# Reshaping an antibody against a DUF2147 protein

The target, a DUF2147 domain-containing protein from Saprospiraceae: MKYRISLFILLGIFVQSGFSQNAIGIWKNLDDSDGKEKSHIEIYEHNGKLRGKVIKLLPSATITKCDQCTGDKKGKSLVGMDILWDMVKVGNKWENGEILDPKSGKIYSCKIELDGKDKLKVRGFMGVSILGRTQTWYKVK

The starting antibody Fv: VH: QVQLVQSGAEVKKPGSSVKVSCKASGGSNSLSDSAWSWVRQAPGQGLEWMGGIFYVFDETNYAQKFQGRVTITADESTSTAYMELSSLRSEDTAVYYCARYNAKDGDFVWGQGTTVTVSS VL: DIQMTQSPSSVSTSVGDRVTITCRASQDIDNQLAWYQQKPGKAPKLLIYDATKLQSGVPSRFSGSGSGTDFTLTISTLQPEDFATYYCQQIYFAPYTFGGGTKVDIK

Computed backbone of the complex, before any changes:
């Protein structure tokens, strides 16, 4: 009778591990104008939604603090900062979240989608989608 | 409602430059919430995206075909965007349109077009 | 660059007909596609954004469908004012390229 609890723990782990695995990981973003690496972003799951945190700044990064941010992010170090949050899985994509541009302090609506095993398409937009742009982040591992 | 009024038609010689203006009126003057695109149409041809200035992303982007010949700028105090095309050739004969979106207005509008004729 | 292939290049049709125009992207652009109407001597007019969403003031006889690479504009019951040229544009990744256009002419 005591070992029936262990079976429920294994079943719970199985259900939990099947959620959000394909976008979780460490991704690098590149500057579209010169192709240099800017930062590494860790995408992780929190309360069933994806978030993204800056975990490393590369030498080509032009800023280390969010001087243009508002609220509790103003003037804070970029390393350790969440810049992507509240991404909800919708079909095979993630939507309804937001992304911060630390350089401008602006917050955009966000959509993300996997492109194969090693690419993540990240689209920021403001208002209607016609005012948006898409970036590609690359798997670090 | 928001209107875009472009500068008048121009006749230019090959090798010269043209600068077309596009003034917004009747809406928000907030440049930081705006994006402007320039699109041209040669006689009897389709629409061709040339480039844009996207203040919402602090970004200017040009189609590769025009890279090095086109410069897109804007003036916040007058709510006016500009497109300058240099080293003109006969193939640049077209109607040039600006288009603007501003997130505070929610409007996506086009200018009336500016005819540029390049001939010797 | 993302190439947008639009078909047909022209269609001759009558008031009351159903008109279908297709647009194919050279790569997946999600739903980041706009449709425009252009009449001779006039600026283009936005009809549809995000592949399926009607712009304010556009009649409900216009509809858009598709995602990924294949998109369709449908005019359910053509009206006299709908004789025009129609363009798709991808807004996914710069340069934001247009399709070649479809001229809808009176038969």
């Amino acid at each position: 009778m005591k070992y029936r609890i262990s079976l429920f723990i294994l079943l719970g782990i199985f259900v939990q591990s099947g959620f959000s695995q394909n976008a979780i990981g460490i991704w690098k973003n590149l500057d579209d104008s010169d192709g240099k690496e800017k930062s590494h972003i860790e995408i992780y799951e929190h309360n069933g939604k994806l978030r993204g945190k800056v975990i490393k700044l590369l030498p080509s990064a032009t800023i280390t603090k969010c001087d243009q941010c508002t609220g509790d992010k103003k003037g804070k170090s970029l390393v350790g900062m969440d810049i992507l949050w509240d991404m909800v899985k919708v079909g095979n994509k993630w939507e309804n979240g937001e992304i911060l541009d630390p350089k401008s302090g602006k917050i955009y609506s966000c959509k993300i989608e996997l492109d194969g095993k090693d690419k993540l398409k990240v689209r920021g937009f403001m208002g209607v989608s016609i005012l948006g742009r898409t970036q590609t982040w690359y798997k670090v591992k | 409602q928001v209107q875009l009024v472009q500068s008048g038609a121009e006749v230019k010689k090959p090798g010269s430059s043209v600068k077309v203006s596009c003034k917004a009126s009747g809406g928000s003057n907030s440049l930081s919430d705006s994006a402007w695109s320039w699109v041209r149409q040669a006689p009897g041809q389709g629409l061709e995206w040339m480039g844009g200035i996207f203040y919402v992303f602090d970004e200017t982007n040009y189609a590769q075909k025009f890279q090095g010949r086109v410069t897109i700028t804007a003036d916040e105090s007058t709510s006016t965007a500009y497109m300058e095309l240099s080293s003109l050739r006969s193939e640049d004969t077209a109607v040039y349109y600006c288009a603007r979106y501003n997130a505070k207005d929610g409007d996506f509008v086009w200018g009336q077009g500016t005819t540029v004729t390049v001939s010797s | 660059d993302i190439q947008m292939t639009q078909s047909p290049s022209s269609v001759s049709t009558s008031v009351g007909d159903r008109v279908t125009i297709t647009c194919r992207a050279s790569q997946d652009i999600d739903n980041q596609l706009a449709w425009y109407q252009q009449k001779p001597g006039k600026a283009p007019k936005l009809l549809i954004y995000d592949a399926t969403k009607l712009q304010s003031g556009v009649p409900s006889r216009f509809s858009g469908s598709g995602s990924g690479t294949d998109f369709t504009l449908t005019i359910s019951t053509l009206q006299p004012e709908d004789f025009a040229t129609y363009y798709c544009q991808q807004i996914y990744f710069a340069p934001y390229t247009f399709g070649g256009g479809t001229k809808v002419d009176i038969k």

The site combines strands carrying Y108 and the basic residues K93, K106, K111, K121, R123 and R133 with a largely hydrophobic loop containing M126, V128, S129, I130 and L131. Target residues have no prefix, while H: and L: mark the antibody's heavy and light chains, each numbered sequentially.

Each replacement's effect is inferred from modelling, so structures and outcomes alike are computed rather than measured. Every design is built on and compared with the template, the best sequence so far.

## Design 1: L:N31D and L:Y92S

What happens with L:N31D in CDR-L1 and L:Y92S in CDR-L3?

Prediction: The modelled interaction is essentially unchanged, and the template stays. L:D31 turns a hydrogen bond with K111 into a salt bridge, and L:D28 gains one with K121. L:S92, however, loses the tyrosine's backbone hydrogen bonds to R123 and T134. Gains and losses may cancel.

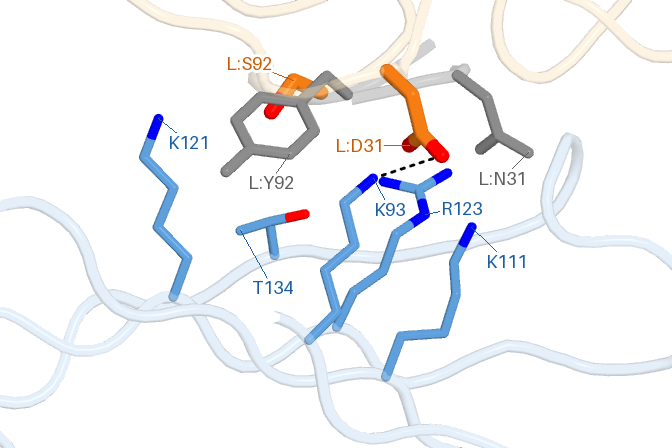
L:Y92S and L:N31D near K111, R123 and T134, with old side chains gray, new ones orange and target residues blue. Dashes in these pictures mark polar contacts in a single prediction; the discussion ignores those that don't recur across predictions.

## Design 2: H:Y55F, H:Y101M and L:Y92W

How do H:Y55F in CDR-H2, H:Y101M in CDR-H3 and L:Y92W fare together?

Prediction: They are predicted to stabilize the complex, giving a new template. L:W92 keeps the backbone bonds and spreads its larger ring against K121, R123 and T134. H:F55 retains a backbone bond to K106, while H:M101 contacts V128 and I130 but loses L131. The added packing may help, though no replacement is isolated.

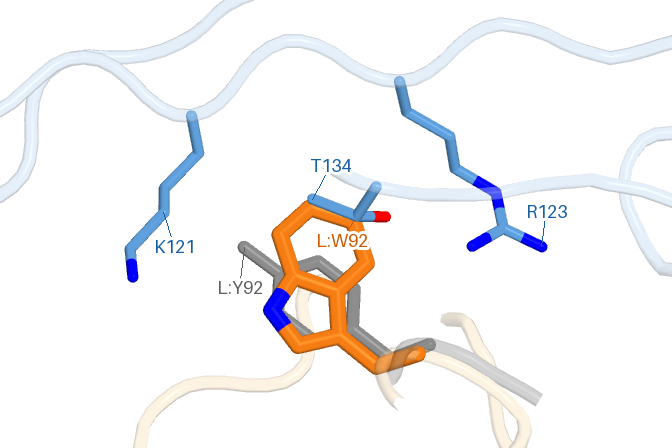
L:Y92W beside K121, R123 and T134.

## Design 3: L:F93W

What does L:F93W do in CDR-L3?

Prediction: The modelled interaction gets weaker, so L:F93 stays. Either ring rests against T134, and tryptophan finds no new partner. The contacts do not explain the loss.

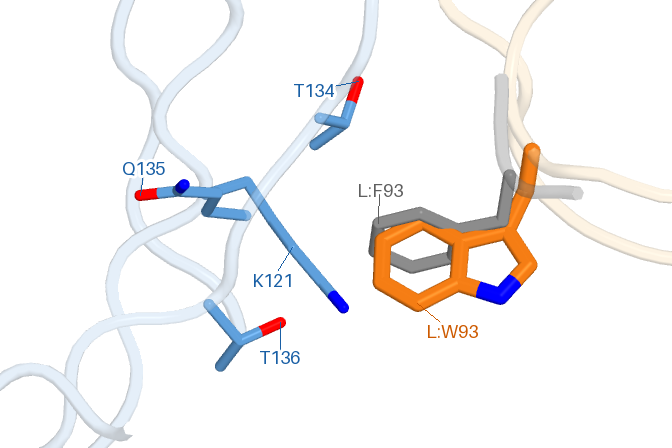
L:F93W near K121, T134, Q135 and T136.

## Design 4: L:D30Y and L:Q32N

What follows from L:D30Y and L:Q32N, both in CDR-L1?

Prediction: A less stable complex is expected, and neither is kept. L:Y30 lies against E113 and K121 and hydrogen-bonds to D115, but gives up the aspartate's salt bridges with K93 and K111. The shorter L:N32 still bonds to R123 but no longer to S129. Either loss could be responsible.

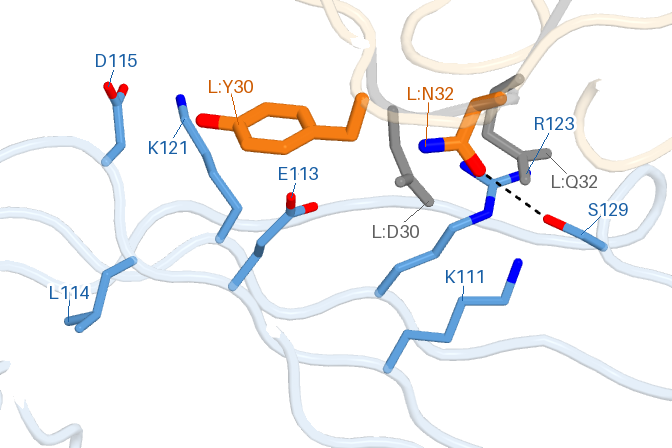
L:D30Y and L:Q32N among K111, E113, D115, K121, R123 and S129.

## Design 5: H:F57R, H:F108D and L:W92E

How does the complex respond to H:F57R in CDR-H2, H:F108D in CDR-H3 and L:W92E?

Prediction: The modelled interaction gets much weaker, and the template stands. No reliable pose emerges, so the new contacts are unknown. H:F57 had nestled among Y108, G124, L131, G132 and R133, and L:W92 against K121, R123 and T134. Trading aromatic rings for charges plausibly costs that packing.

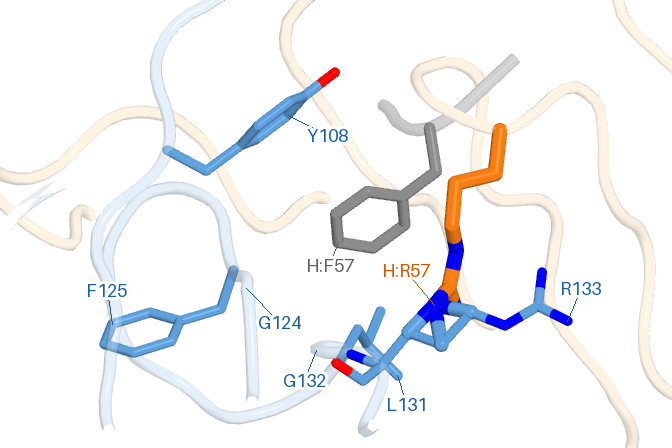
H:F57R with Y108, G124, L131, G132 and R133.

## Design 6: L:Y96N

What is the effect of L:Y96N in CDR-L3?

Prediction: It is predicted to destabilize the complex and is dropped. The tyrosine only grazes G132, and asparagine makes no consistent target contact. H:F57 also loses L131, so the ring may act indirectly, supporting neighbouring loops.

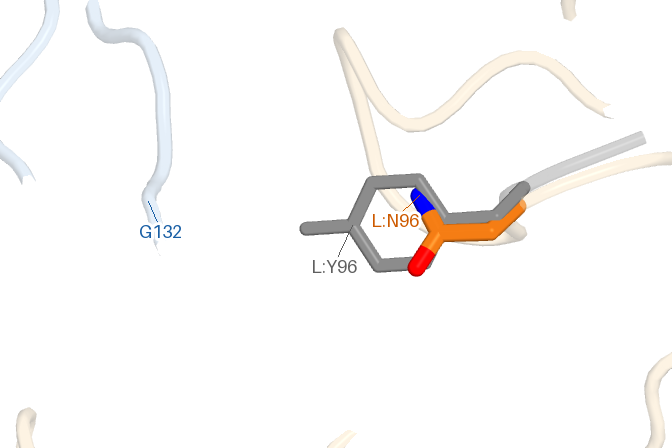
L:Y96N near G132.

## Design 7: L:Q32I

What does L:Q32I bring to CDR-L1?

Prediction: The modelled interaction gets stronger, and this becomes the template. Glutamine's hydrogen bonds to R123 and S129 give way to isoleucine packing against R123, S129 and I130. Framework residue L:Y49 now meets I130 too. A snug nonpolar fit seems worth more here than those bonds.

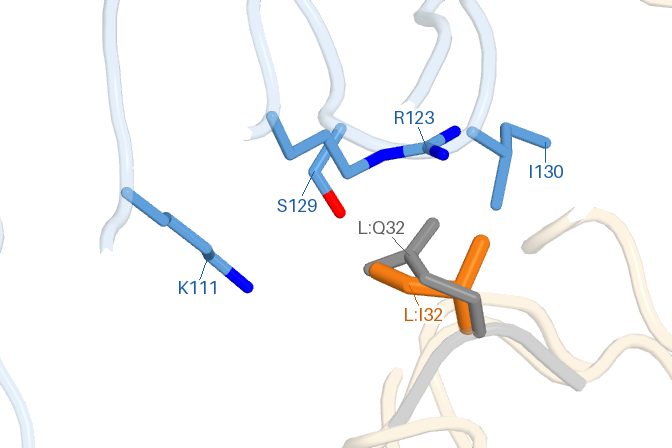
L:Q32I beside R123, S129 and I130.

## Design 8: H:N102R and L:W92L

What comes of pairing H:N102R in CDR-H3 with L:W92L?

Prediction: Computed stability is about level, and the template stays. H:R102, like asparagine, only brushes L131. L:L92 keeps its backbone bonds and T134 packing but no longer lies against K121 or R123. Elsewhere, L:D30 loses K111 and L:I32 loses I130, so these contacts are not indispensable in every setting.

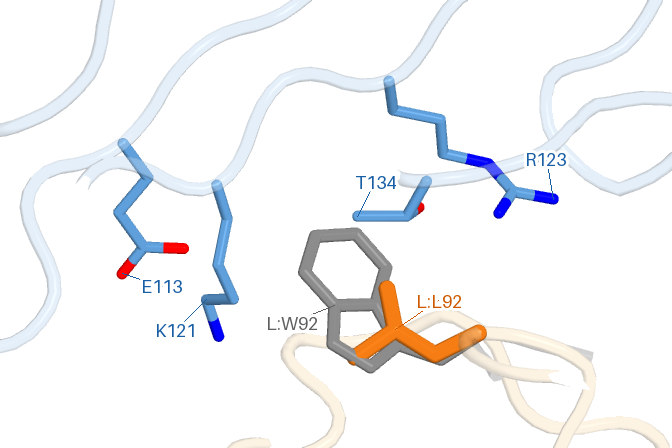
L:W92L near K121, R123 and T134.

## Design 9: H:E59N, L:D30T and L:Y96W

Where do H:E59N in CDR-H2, L:D30T and L:Y96W lead?

Prediction: They are predicted to destabilize the complex severely and are discarded. The model finds no dependable arrangement. Neutral side chains cannot reproduce the salt bridges from H:E59 to R133 or from L:D30 to K93 and K111. That may matter, although the bulk of L:W96 could contribute as well.

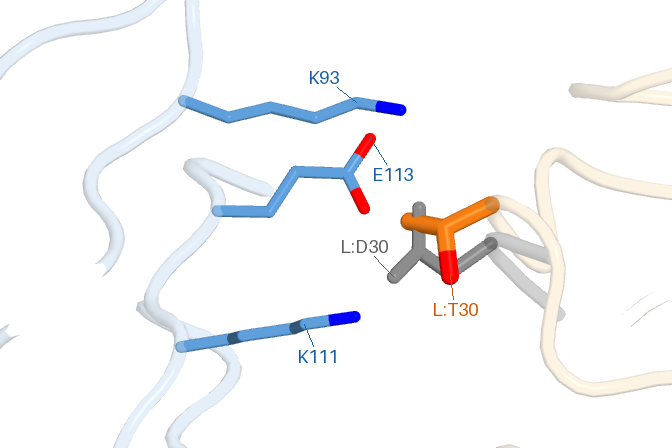
L:D30T near K93, K111 and E113.

## Design 10: H:E59L and L:D50Y

What about H:E59L together with L:D50Y in CDR-L2?

Prediction: The modelled interaction weakens, leaving the template in place. H:L59 touches R133 but cannot pair with its charge. L:Y50 bonds to the S129 backbone and leans on S129 and I130, while heavy-chain contacts with G124 and M126 slip. The added packing apparently does not repay these losses.

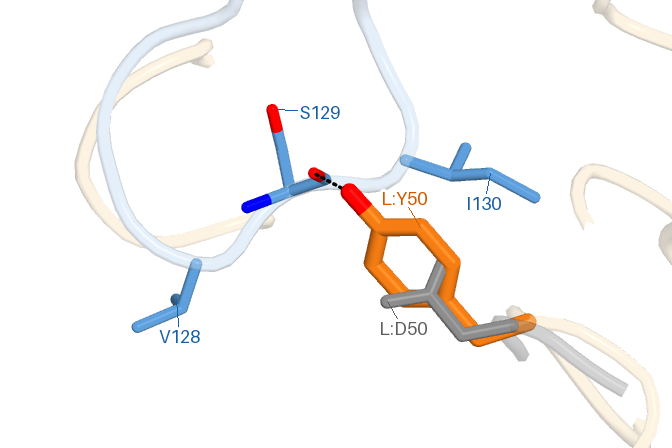
L:D50Y beside V128, S129 and I130.

## Design 11: H:V56I and H:G106L

How do H:V56I in CDR-H2 and H:G106L in CDR-H3 play out?

Prediction: A more stable complex is expected, and both enter the template. H:I56 keeps valine's contacts with M126 and L131 and its backbone bond to Y108, though not the one to K106. H:L106 reaches V128, where glycine had no lasting contact, and L:D50 gains a bond to the I130 backbone. Fuller coverage of the hydrophobic loop may explain the gain.

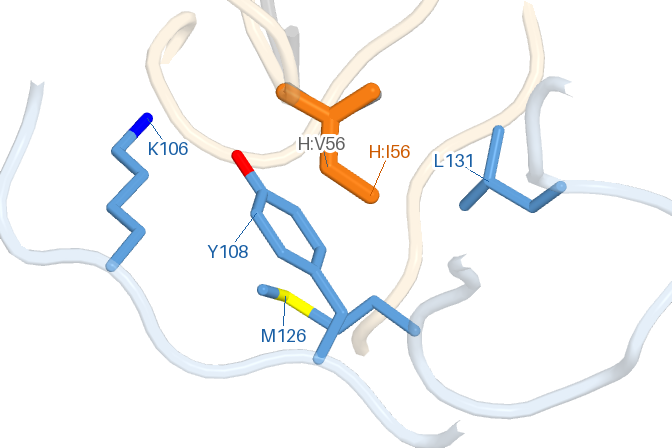
H:V56I with K106, Y108, M126 and L131.

## Design 12: H:I56V and L:I32Y

What happens when the reversion H:I56V accompanies L:I32Y?

Prediction: The modelled interaction gets far weaker, so both isoleucines stay. H:V56 keeps the same partners. L:Y32 meets R123 and S129 but misses I130, as L:Y49 now does, and K111 loses its links to L:D30 and L:N31. The bulky ring may displace the light chain, though the reversion could share the cost.

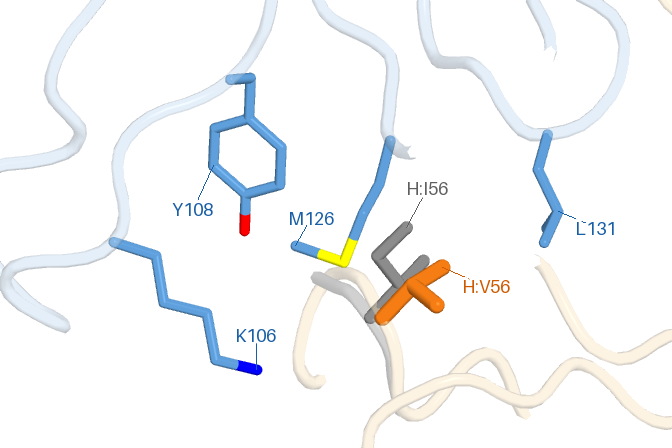
H:I56V near K106, Y108, M126 and L131.

## Design 13: L:I32E, L:I91V and L:W92F

What results from L:I32E plus the CDR-L3 replacements L:I91V and L:W92F?

Prediction: Computed stability falls, and none is kept. L:E32 forms salt bridges with K111 and R123 and bonds to S129, but leaves I130. L:V91 preserves its contacts, while L:F92 stops packing against R123. New charge pairs need not outweigh lost packing, perhaps because burying a charge is costly.

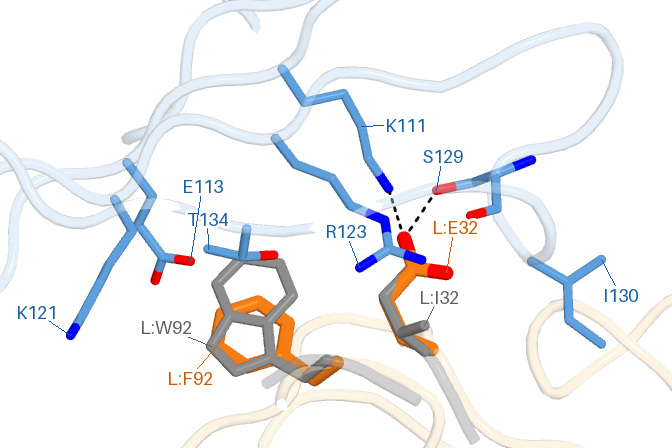
L:I32E and L:W92F among K111, K121, R123, S129, I130 and T134.

## Design 14: H:N102D and L:I32L

How does the template take H:N102D with L:I32L?

Prediction: The pair is predicted to destabilize the complex greatly and is set aside. H:D102 remains marginal to L131. L:L32 contacts R123 and S129 but not I130, and L:D50 loses its bonds to S129 and I130. Leucine's different branching may fit poorly, but the new charge cannot be ruled out.

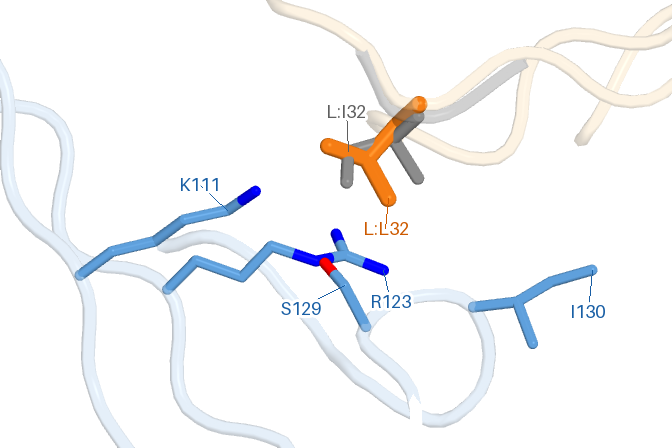
L:I32L near R123, S129 and I130.

## Design 15: H:F57Q, H:N102I and H:L106I

What do H:F57Q, H:N102I and H:L106I do to the heavy chain's grip?

Prediction: A much weaker interaction is modelled, and the template holds. H:Q57 keeps R133 but loses Y108, G124 and G132, and H:F55 loses its bond to K106. H:I102 still skims L131, and H:I106 still meets V128, making the missing ring the likeliest cause.

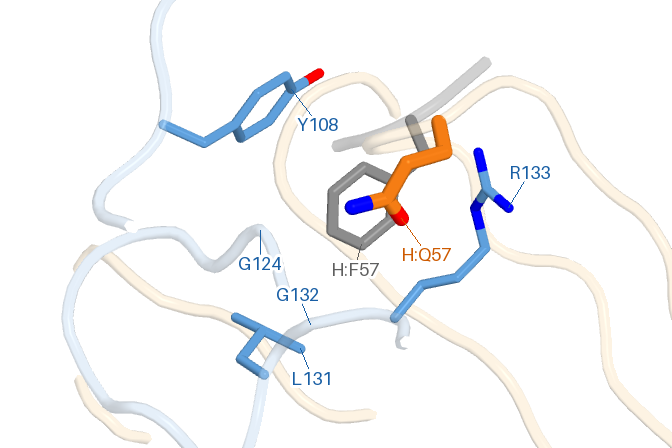
H:F57Q among Y108, G124, G132 and R133.

## Design 16: H:D33G, H:I56V and L:F93W

What if H:D33G in CDR-H1 joins H:I56V and L:F93W?

Prediction: Together they are predicted to destabilize the complex, so the template remains. H:G33 stays at the fringe of M126 and L131, H:V56 keeps its partners, and L:W93 still meets T134. The contacts offer no explanation, though L:F93W alone was also unfavorable.

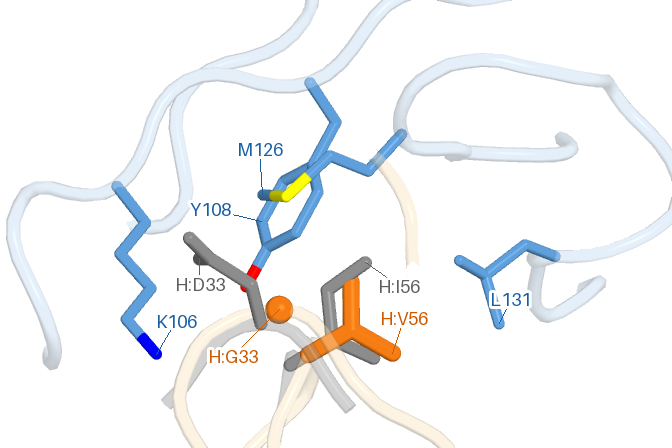
H:I56V and H:D33G near Y108, M126 and L131.

## Design 17: L:I32Q

What does the reversion L:I32Q do by itself?

Prediction: The modelled interaction gets weaker, and isoleucine stays. Glutamine regains hydrogen bonds to R123 and S129 but loses I130, while L:D50 loses its bond to S129. This mirrors design 7, supporting isoleucine in a second background.

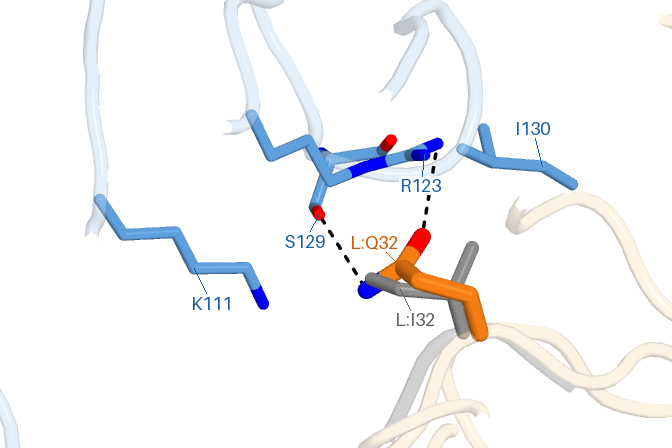
L:I32Q beside R123, S129 and I130.

## The best design

Design 11 is best overall and is predicted to form a far more stable complex than the start. It carries H:Y55F, H:V56I, H:Y101M, H:G106L, L:Q32I and L:Y92W.

Its sequence: VH: QVQLVQSGAEVKKPGSSVKVSCKASGGSNSLSDSAWSWVRQAPGQGLEWMGGIFFIFDETNYAQKFQGRVTITADESTSTAYMELSSLRSEDTAVYYCARMNAKDLDFVWGQGTTVTVSS VL: DIQMTQSPSSVSTSVGDRVTITCRASQDIDNILAWYQQKPGKAPKLLIYDATKLQSGVPSRFSGSGSGTDFTLTISTLQPEDFATYYCQQIWFAPYTFGGGTKVDIK

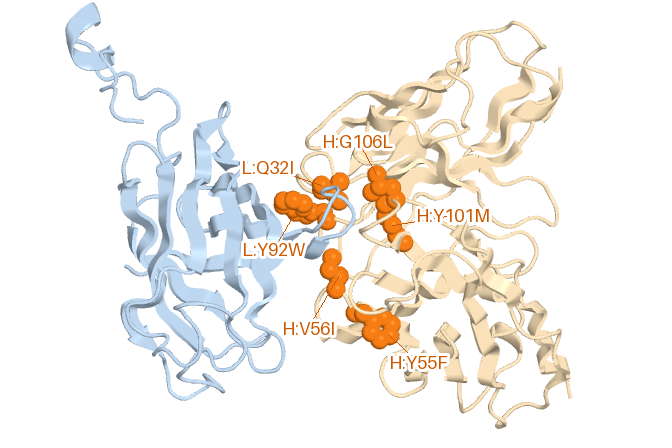
The final complex, with the target pale blue, the binder pale orange and side chains that differ from the start as orange spheres.

## What this target wants

The predictions favor nonpolar coverage of the loop from M126 to L131, supplied by H:I56, H:M101, H:L106, L:I32 and L:I91. The clearest evidence is for isoleucine at L:32, where even a design containing leucine fares worse.

They also favor aromatic rings at H:F57, beside Y108 and R133, and at L:F93 and L:Y96. L:W92 packs broadly and bonds through its backbone to R123 and T134, though leucine appears tolerable there. Acids at H:E59 and L:D30 suit the nearby basic residues, and L:D50 supplies hydrogen bonds to the loop.

The predictions discourage polar replacements at H:57 and L:32, tryptophan at L:93, asparagine at L:96 and removal of those acids. The evidence on H:57 and the acids comes only from combined replacements, so it is less certain.